Mutations in a nanobody designed against an Erythrobacteraceae divalent cation tolerance protein

Target, the divalent cation tolerance protein: MSAMVYCPFPDHEAARRASNTLLDKKLIACANIIGETESIYDWKGERSTDHEVAVLFKTSKERLNDTVGCLAQIHPYDTPAIIGWHCDVISEATGAWIEEVTLGS

Starting binder, a 119-residue nanobody: QVQLQESGGGLVQAGGSLRLSCAASGYTVSTYSTGWYRQAPGKEREFVAAIFSHGIELYADSVKGRFTISRDNAKNTVYLQMNSLKPEDTAVYYCAAILFVLNILYKYWGQGTQVTVSS

Folding the sequences together gives this model.
């Protein structure tokens, strides 16, 4: 079964570096670097706006925790926003591809 | 409760080797990620290496080919073998664990062990 991970990065270079690391380790089948995003949030009582690069990663349920853990280890932020979830529905071909890449079948 | 105890640090000449140990309790090193970080005086803490479930290993570029991470599941211990040490490897080395509890990621730190590489 498949899963997704969302994570913003400070710039495209950081996003590409993390994506390639995860691909090299076969933790993900794909990284969709969506592009520049405006992040608006409250932090320590102050409203802030940043520009980030958002990425969606496609992985298997079995590799989800390792993918999130790897991102938590290598991300340039001290407290990166890393959010993963399981896919409730997926097309057969996409699910098979993700499992083949991440689980080695 | 997660506890991490580093050992094996010390003074070594450049080109030498050391093996660091991280004895873990409160989680199993085969199930979760355990990694090593280091912090030199006046610098921010940096990632060194990590080992994940299923044996996936990750290394910082500055240590690739010189350092090897491994684990002993029976002793619940993670090791960092450091070869060809350089003076810039001088730092306090910290073990860190990443656990998932009720779908929340938690990171736990050890107390650190000093590694000093003399020229």
């Amino acid at each position: 079964m498949s899963a997704m991970v969302y994570c913003p990065f400070p710039d495209h270079e950081a996003a590409r570096r993390a994506s390639n690391t995860l691909l090299d380790k076969k933790l993900i089948a794909c990284a969709n670097i969506i592009g520049e995003t405006e992040s608006i949030y409250d932090w320590k009582g102050e409203r802030s706006t940043d520009h980030e690069v958002a990425v969606l990663f496609k992985t298997s349920k079995e590799r989800l925790n390792d993918t999130v853990g790897c991102l938590a280890q290598i991300h340039p932020y001290d407290t990166p926003a890393i959010i993963g979830w399981h896919c409730d529905v997926i097309s057969e071909a996409t699910g098979a591809w993700i499992e083949e890449v991440t689980l080695g079948s | 409760q997660v506890q991490l105890q580093e050992s094996g640090g010390g003074l070594v000449q450049a080109g030498g080797s050391l093996r660091l140990s991280c004895a873990a309790s409160g989680y199993t090193v085969s199930t979760y990620s355990t990694g090593w970080y280091r912090q030199a005086p006046g610098k921010e803490r940096e990632f060194v290496a990590a080992i994940f479930s299923h044996g996936i290993e990750l290394y910082a570029d500055s240590v690739k080919g010189r350092f090897t991470i491994s684990r002993d599941n029976a002793k619940n211990t993670v090791y960092l073998q450091m070869n060809s040490l350089k003076p810039e490897d001088t730092a306090v080395y910290y073990c860190a664990a990443i656990l998932f509890v009720l779908n929340i990621l938690y990171k736990y730190w050890g107390q650190g062990t000093q590694v000093t590489v003399s020229s």

The site was mostly helical, comprising target residues from Asn65 to Ile74 and a neighbouring patch of Thr21, Lys25 and Leu27. Residues were numbered sequentially along each chain, not by an antibody scheme. All structures and binding effects were computed rather than measured, and may be mistaken.

Mutant 1. Binder alanine 50 was changed to glutamine, serine 53 to asparagine and isoleucine 98 to histidine. Predicted affinity fell far below that of the starting design. Ala50 had rested against target Gln73, Ile98 against Ala72 and Gln73, and Ser53 had hydrogen-bonded to Asp66. No reliable complex was obtained. Crowding around Gln73 was a possible cause, but the mutations could not be judged separately.

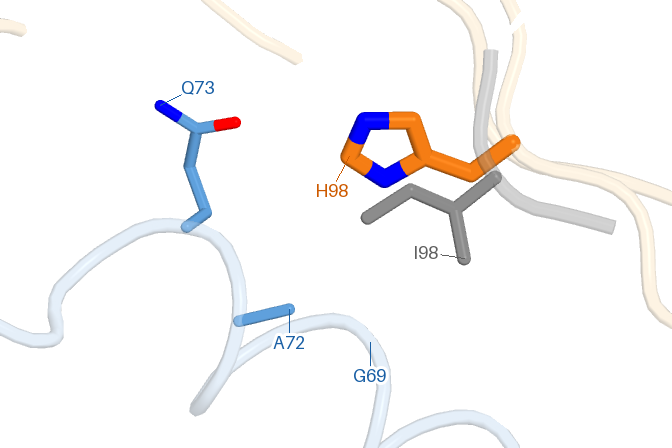
Isoleucine 98 to histidine, with the old side chain gray, the new one orange, and target Gly69, Ala72 and Gln73 blue. Dashes in these pictures mark polar contacts in a single prediction; some don't hold up in repeat predictions, and the text doesn't count them.

Mutant 2. Changing isoleucine 56 to threonine and leucine 105 to asparagine yielded a binder expected to grip far less firmly than the starting design. Ile56 had contacted target Lys25 and Leu27, and Leu105 had covered Val68 and Ala72. The mutant could not be placed with confidence, perhaps because polar groups suited these nonpolar contacts poorly.

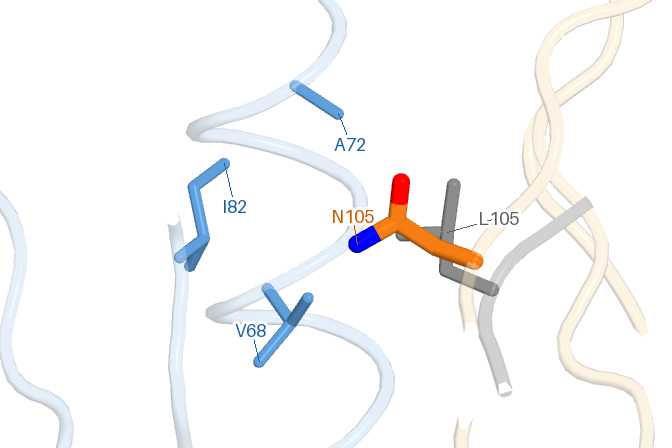
Leucine 105 to asparagine, beside target Val68, Ala72 and Ile82.

Mutant 3. The predicted outcome of phenylalanine 100 to isoleucine, in CDR3, was an improvement, and this mutant became the current lead. Both side chains lay against target Asn65 and Val68. The contacts therefore did not explain the gain, although the smaller residue may have fitted the helix more easily.

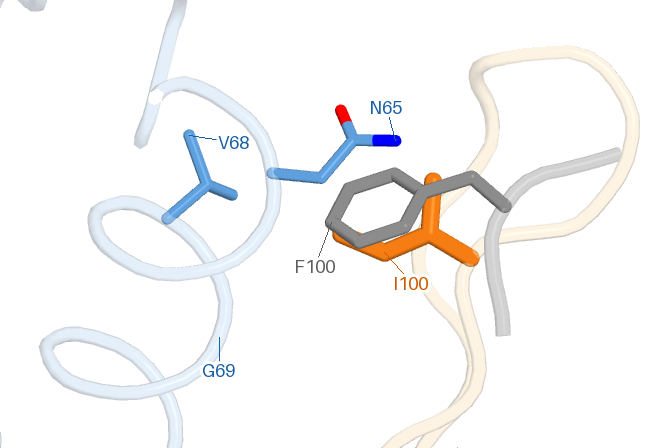
Phenylalanine 100 to isoleucine, beside target Asn65, Val68 and Gly69.

Mutant 4. With serine 33 changed to aspartate, alanine 50 to glycine and lysine 107 to glutamate, binding was expected to be severely compromised. In the lead, Ser33 hydrogen-bonded to target Gln73, Ala50 touched the same residue, and Lys107 bonded to the Ala72 backbone. No dependable binding geometry emerged. Glutamate cannot replace lysine as a hydrogen-bond donor, which may have contributed.

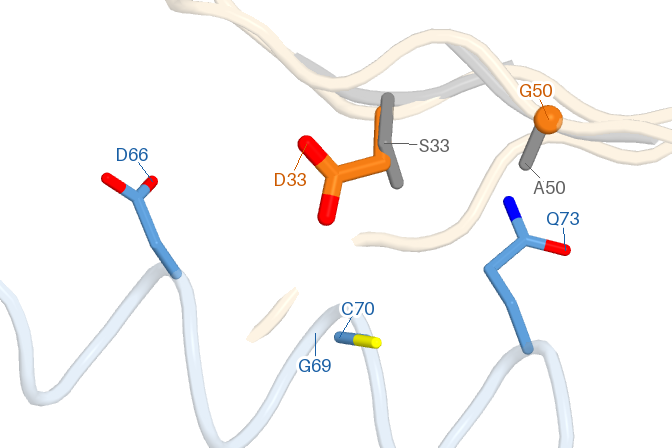
Serine 33 to aspartate and alanine 50 to glycine, overlaid on the earlier design's pose near target Asp66, Gly69, Cys70 and Gln73.

Mutant 5. Leucine 105 to phenylalanine, in CDR3, gave a poorer predicted binder than the current lead. The ring retained target Val68 and Ala72 and also reached Ile82. Wider contact thus brought no benefit, possibly because a rigid aromatic group fitted this patch less well.

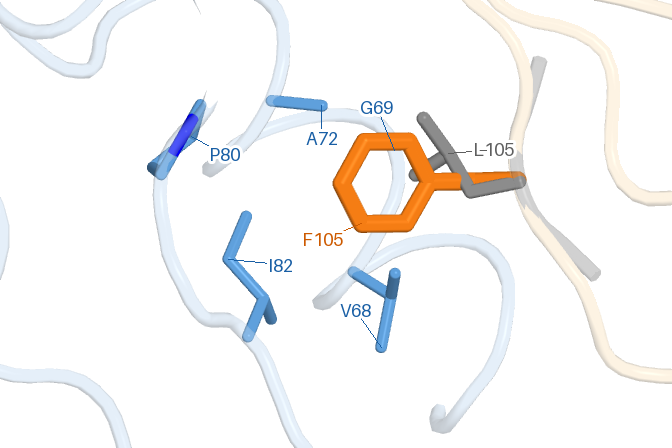
Leucine 105 to phenylalanine, near target Val68, Ala72 and Ile82.

Mutant 6. Glutamate 57 was changed to threonine and lysine 107 to serine. Computed affinity worsened sharply. The Glu57 backbone had bonded to target Lys25, and Lys107 to the Ala72 backbone. The mutant's placement was uncertain, but serine was plausibly too short to reach Ala72.

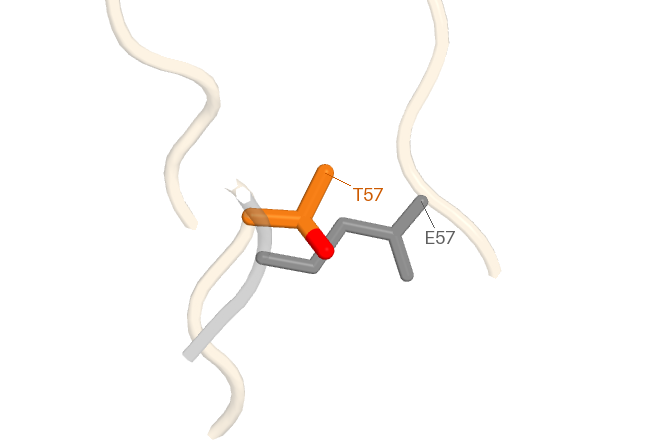
Glutamate 57 to threonine, with no target residue near enough to draw.

Mutant 7. Isoleucine 98 to leucine, in CDR3, yielded a binder modelled to hold less firmly than the current lead. Leu98 kept target Gln73 but exchanged Ala72 for Gly69. Binder Leu58 moved from target Thr21 and Lys25 to Ile74, and binder Ile100 lost Val68. Moving the side-chain branch appeared to shift the wider interface.

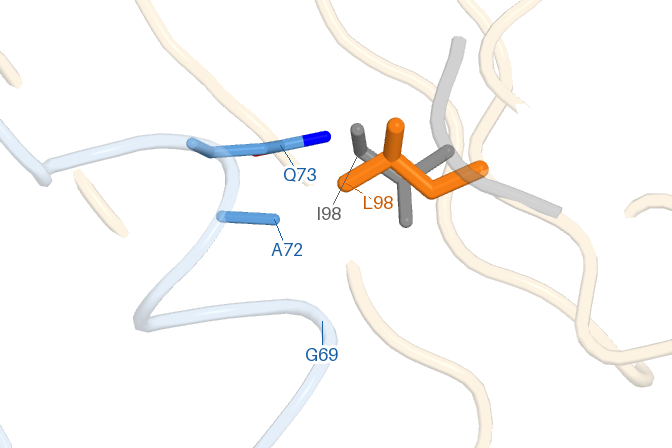
Isoleucine 98 to leucine, beside target Gly69, Ala72 and Gln73.

Mutant 8. The outcome of serine 33 to threonine, in CDR1, was a loss in predicted binding. The hydrogen bond to target Gln73 gave way to simple packing, and binder Ile56 lost target Leu27. The added methyl group may have turned the hydroxyl away from its partner.

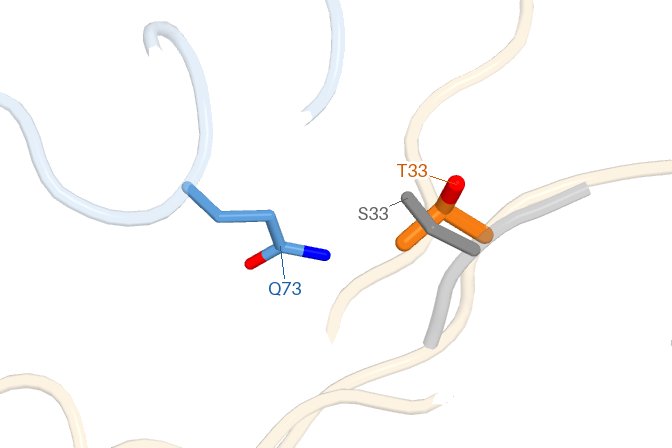
Serine 33 to threonine, beside target Gln73.

Mutant 9. With serine 53 changed to arginine and leucine 99 to isoleucine, binding was expected to improve, and both mutations were carried forward. Ser53, in CDR2, had only grazed target Asp66 in the lead, whereas Arg53 lay against it and formed a salt bridge, despite the nearby positive charge of target Arg63. Position 99 made no consistent target contact in either form, and binder Ile100 lost Val68. Arginine was the likelier contributor, but was not tested alone.

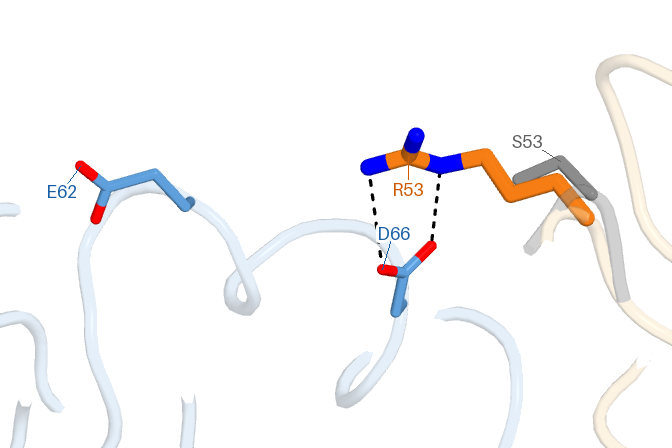
Serine 53 to arginine, near target Glu62 and Asp66.

Mutant 10. Phenylalanine 52 to threonine, arginine 53 to lysine and leucine 105 to methionine gave a far poorer predicted binder than the current lead. Position 52 left target Cys70 and Gln73 for Asp66. Lys53 kept the positive charge but lost the salt bridge, Met105 retained Ala72 but not Val68, and binder Leu58 lost Thr21. Any of these losses could have mattered.

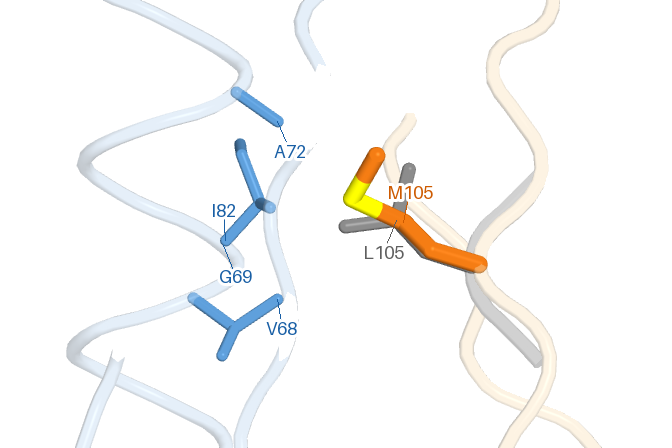
Leucine 105 to methionine, near target Val68, Ala72 and Ile82.

Mutant 11. Isoleucine 98 was changed to valine. Predicted affinity improved, making this the current lead. Val98 preserved the contacts with target Ala72 and Gln73, and the backbone of binder Ala96 gained a hydrogen bond to Gln73. Unlike leucine, valine keeps isoleucine's beta branch, and its smaller size may have allowed a closer approach.

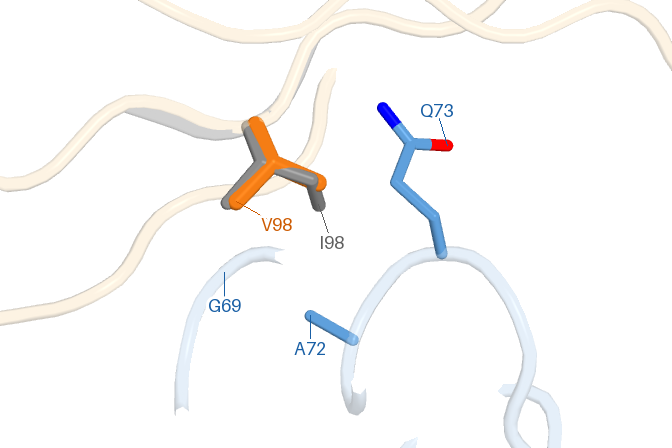
Isoleucine 98 to valine, beside target Gly69, Ala72 and Gln73.

Mutant 12. Phenylalanine 52 to leucine, in CDR2, yielded a binder expected to grip about as firmly as the current lead, which was retained. Leu52 kept target Cys70 but lost Gln73, and binder Leu58 lost Thr21. The aromatic ring seemed dispensable if a hydrophobic group still reached Cys70.

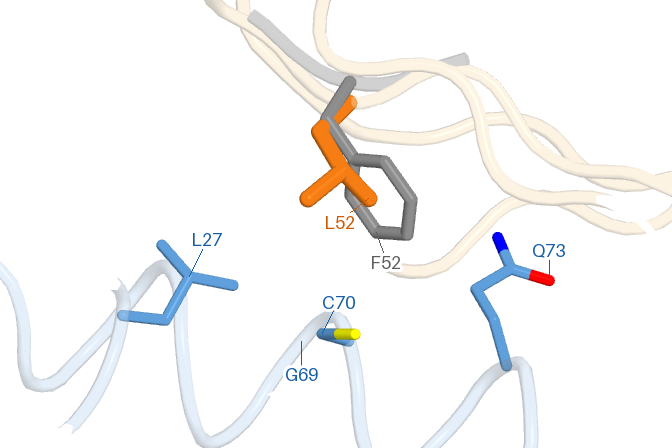
Phenylalanine 52 to leucine, near target Leu27, Cys70 and Gln73.

Mutant 13. The computed outcome of phenylalanine 52 to threonine, isoleucine 56 to phenylalanine and leucine 105 to isoleucine was a large loss. The original residues had respectively contacted target Cys70 and Gln73, Lys25, and the Val68 and Ala72 patch. Without a trustworthy model of the new complex, the cause remained unresolved.

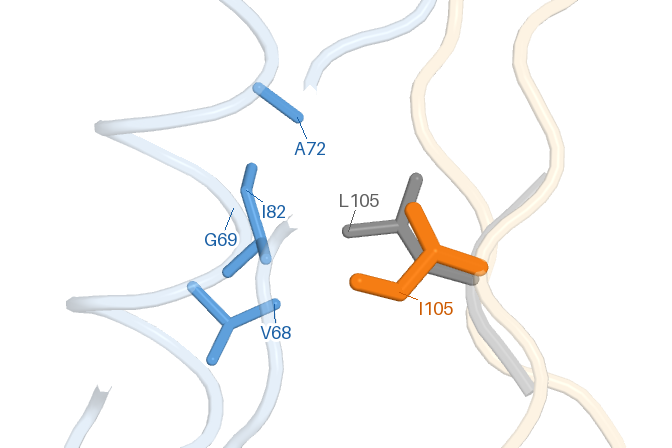
Leucine 105 to isoleucine, near target Val68, Ala72 and Ile82.

Mutant 14. With histidine 54 changed to serine, in CDR2, binding was predicted to suffer. His54 had only brushed target Arg63 and Asp66, whereas Ser54 bonded to Asp66 through both backbone and side chain. Binder Phe52 gained Gly69, and Ile56 gained Leu27. However, binder Arg53 lost its salt bridge as well as its proximity to Arg63, and Leu58 lost target Lys25. The lost attractions may have outweighed the new bonds.

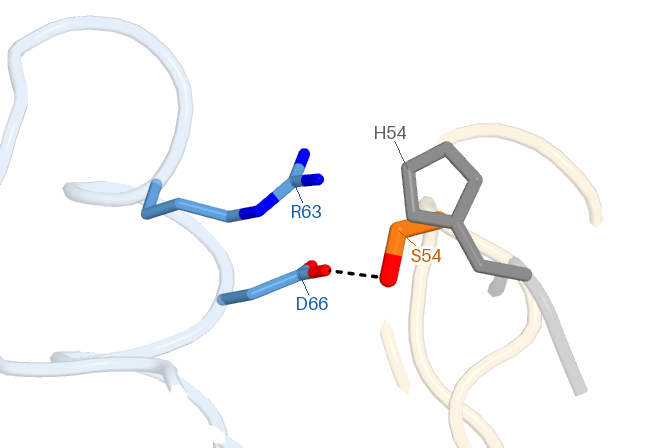
Histidine 54 to serine, beside target Arg63 and Asp66.

Mutant 15. Phenylalanine 52 to threonine alone gave a far poorer predicted binder than the current lead. Thr52 left target Cys70 and Gln73 and found no stable partner. Binder Leu58 moved from Thr21 to Cys70 and His54 bonded to Asp66, while Ala96 lost its bond to Gln73. Threonine was probably too small and polar here, and may also have harmed mutants 10 and 13.

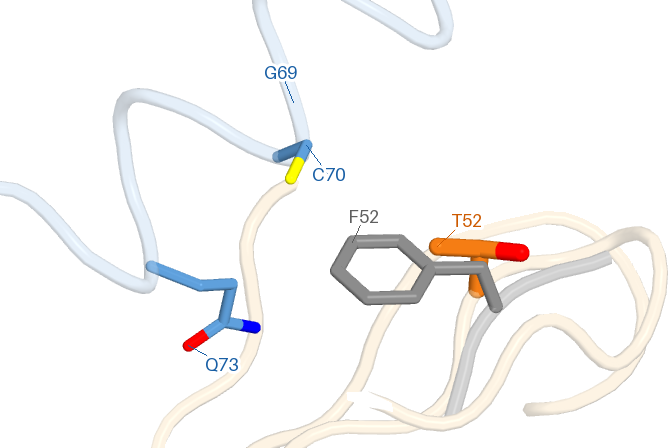
Phenylalanine 52 to threonine, near target Gly69, Cys70 and Gln73.

Mutant 16. Serine 33 was changed to alanine. Modelled affinity dropped steeply. Without the hydroxyl, position 33 lost its hydrogen bond and scarcely reached target Gln73, and the bond from the binder's Ala96 backbone also disappeared. Together with the threonine result, this suggested a need for a precisely placed hydroxyl.

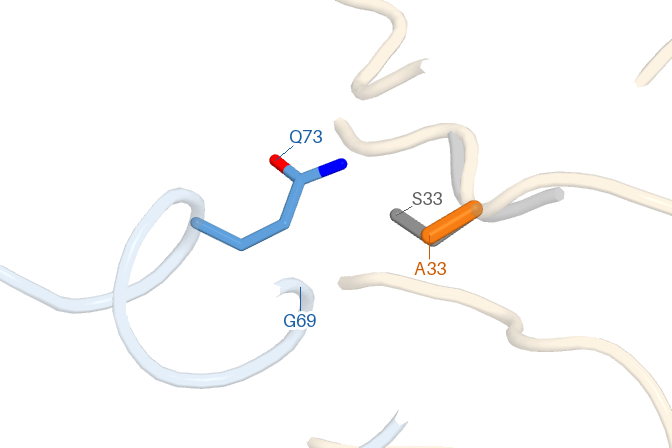
Serine 33 to alanine, near target Gly69 and Gln73.

Mutant 17. Phenylalanine 52 to leucine, histidine 54 to serine and leucine 58 to valine yielded a binder predicted to grip more firmly than the current lead, and all three were kept. Leu52 retained target Cys70 and exchanged Gln73 for Asp66, while Val58 retained Lys25 but not Thr21. Ser54 again bonded to Asp66. Binder Arg53 moved clear of Arg63 and traded its salt bridge for a backbone bond to Asp66, and Ile56 regained Leu27. Since Leu52 alone had been neutral and Ser54 alone unfavourable, the gain presumably came from Val58, never tested alone, or from the combination.

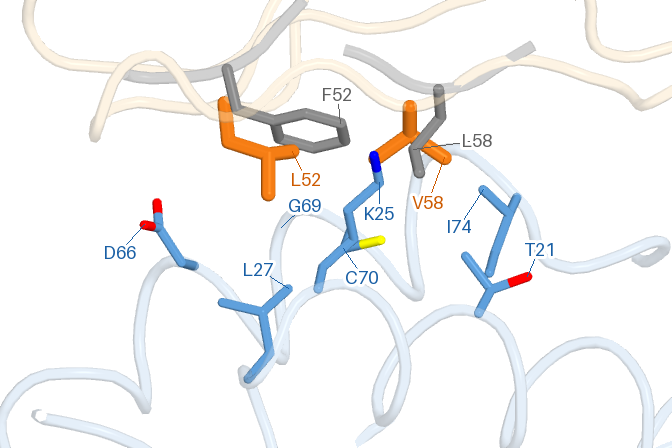
Phenylalanine 52 to leucine and leucine 58 to valine, near target Thr21, Lys25, Asp66 and Cys70.

Mutant 17 was the best design overall, with a confidently modelled interface and far better predicted binding than the start. It had acquired Leu52, Arg53, Ser54, Val58, Val98, Ile99 and Ile100.

Final sequence: QVQLQESGGGLVQAGGSLRLSCAASGYTVSTYSTGWYRQAPGKEREFVAAILRSGIEVYADSVKGRFTISRDNAKNTVYLQMNSLKPEDTAVYYCAAVIIVLNILYKYWGQGTQVTVSS

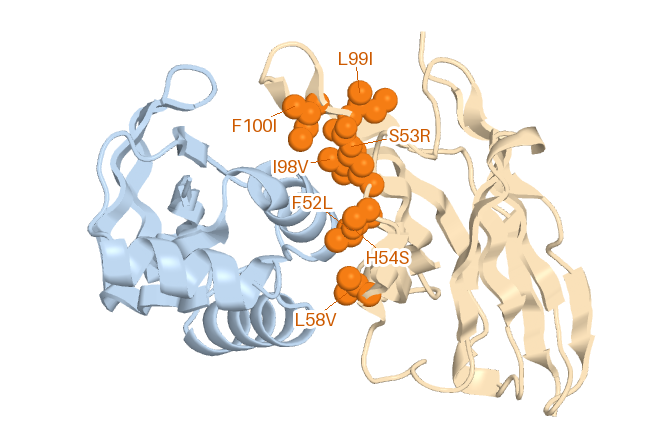
The final complex, with the target pale blue, the binder pale orange and side chains that differ from the start as orange spheres.

The predictions favoured a binder that surrounded target Gln73, with hydrogen bonds from Ser33 and framework Tyr37 and packing from Phe47, Ala50 and Val98. In CDR3 they favoured aliphatic side chains along the target helix: valine at 98, isoleucine at 100 against Asn65, and leucine at 105 over Val68 and Ala72, with Lys107 bonding to the Ala72 backbone. In CDR2 they favoured leucine or phenylalanine at 52 against Cys70. The best arrangement also had Arg53 and Ser54 bonding to target Asp66, and Ile56 and Val58 against Lys25, although Ser54 succeeded only alongside Leu52 and Val58. The predictions argued against alanine or threonine at 33, threonine at 52, leucine at 98 and phenylalanine at 105, and against combinations that put polar residues into the nonpolar contacts.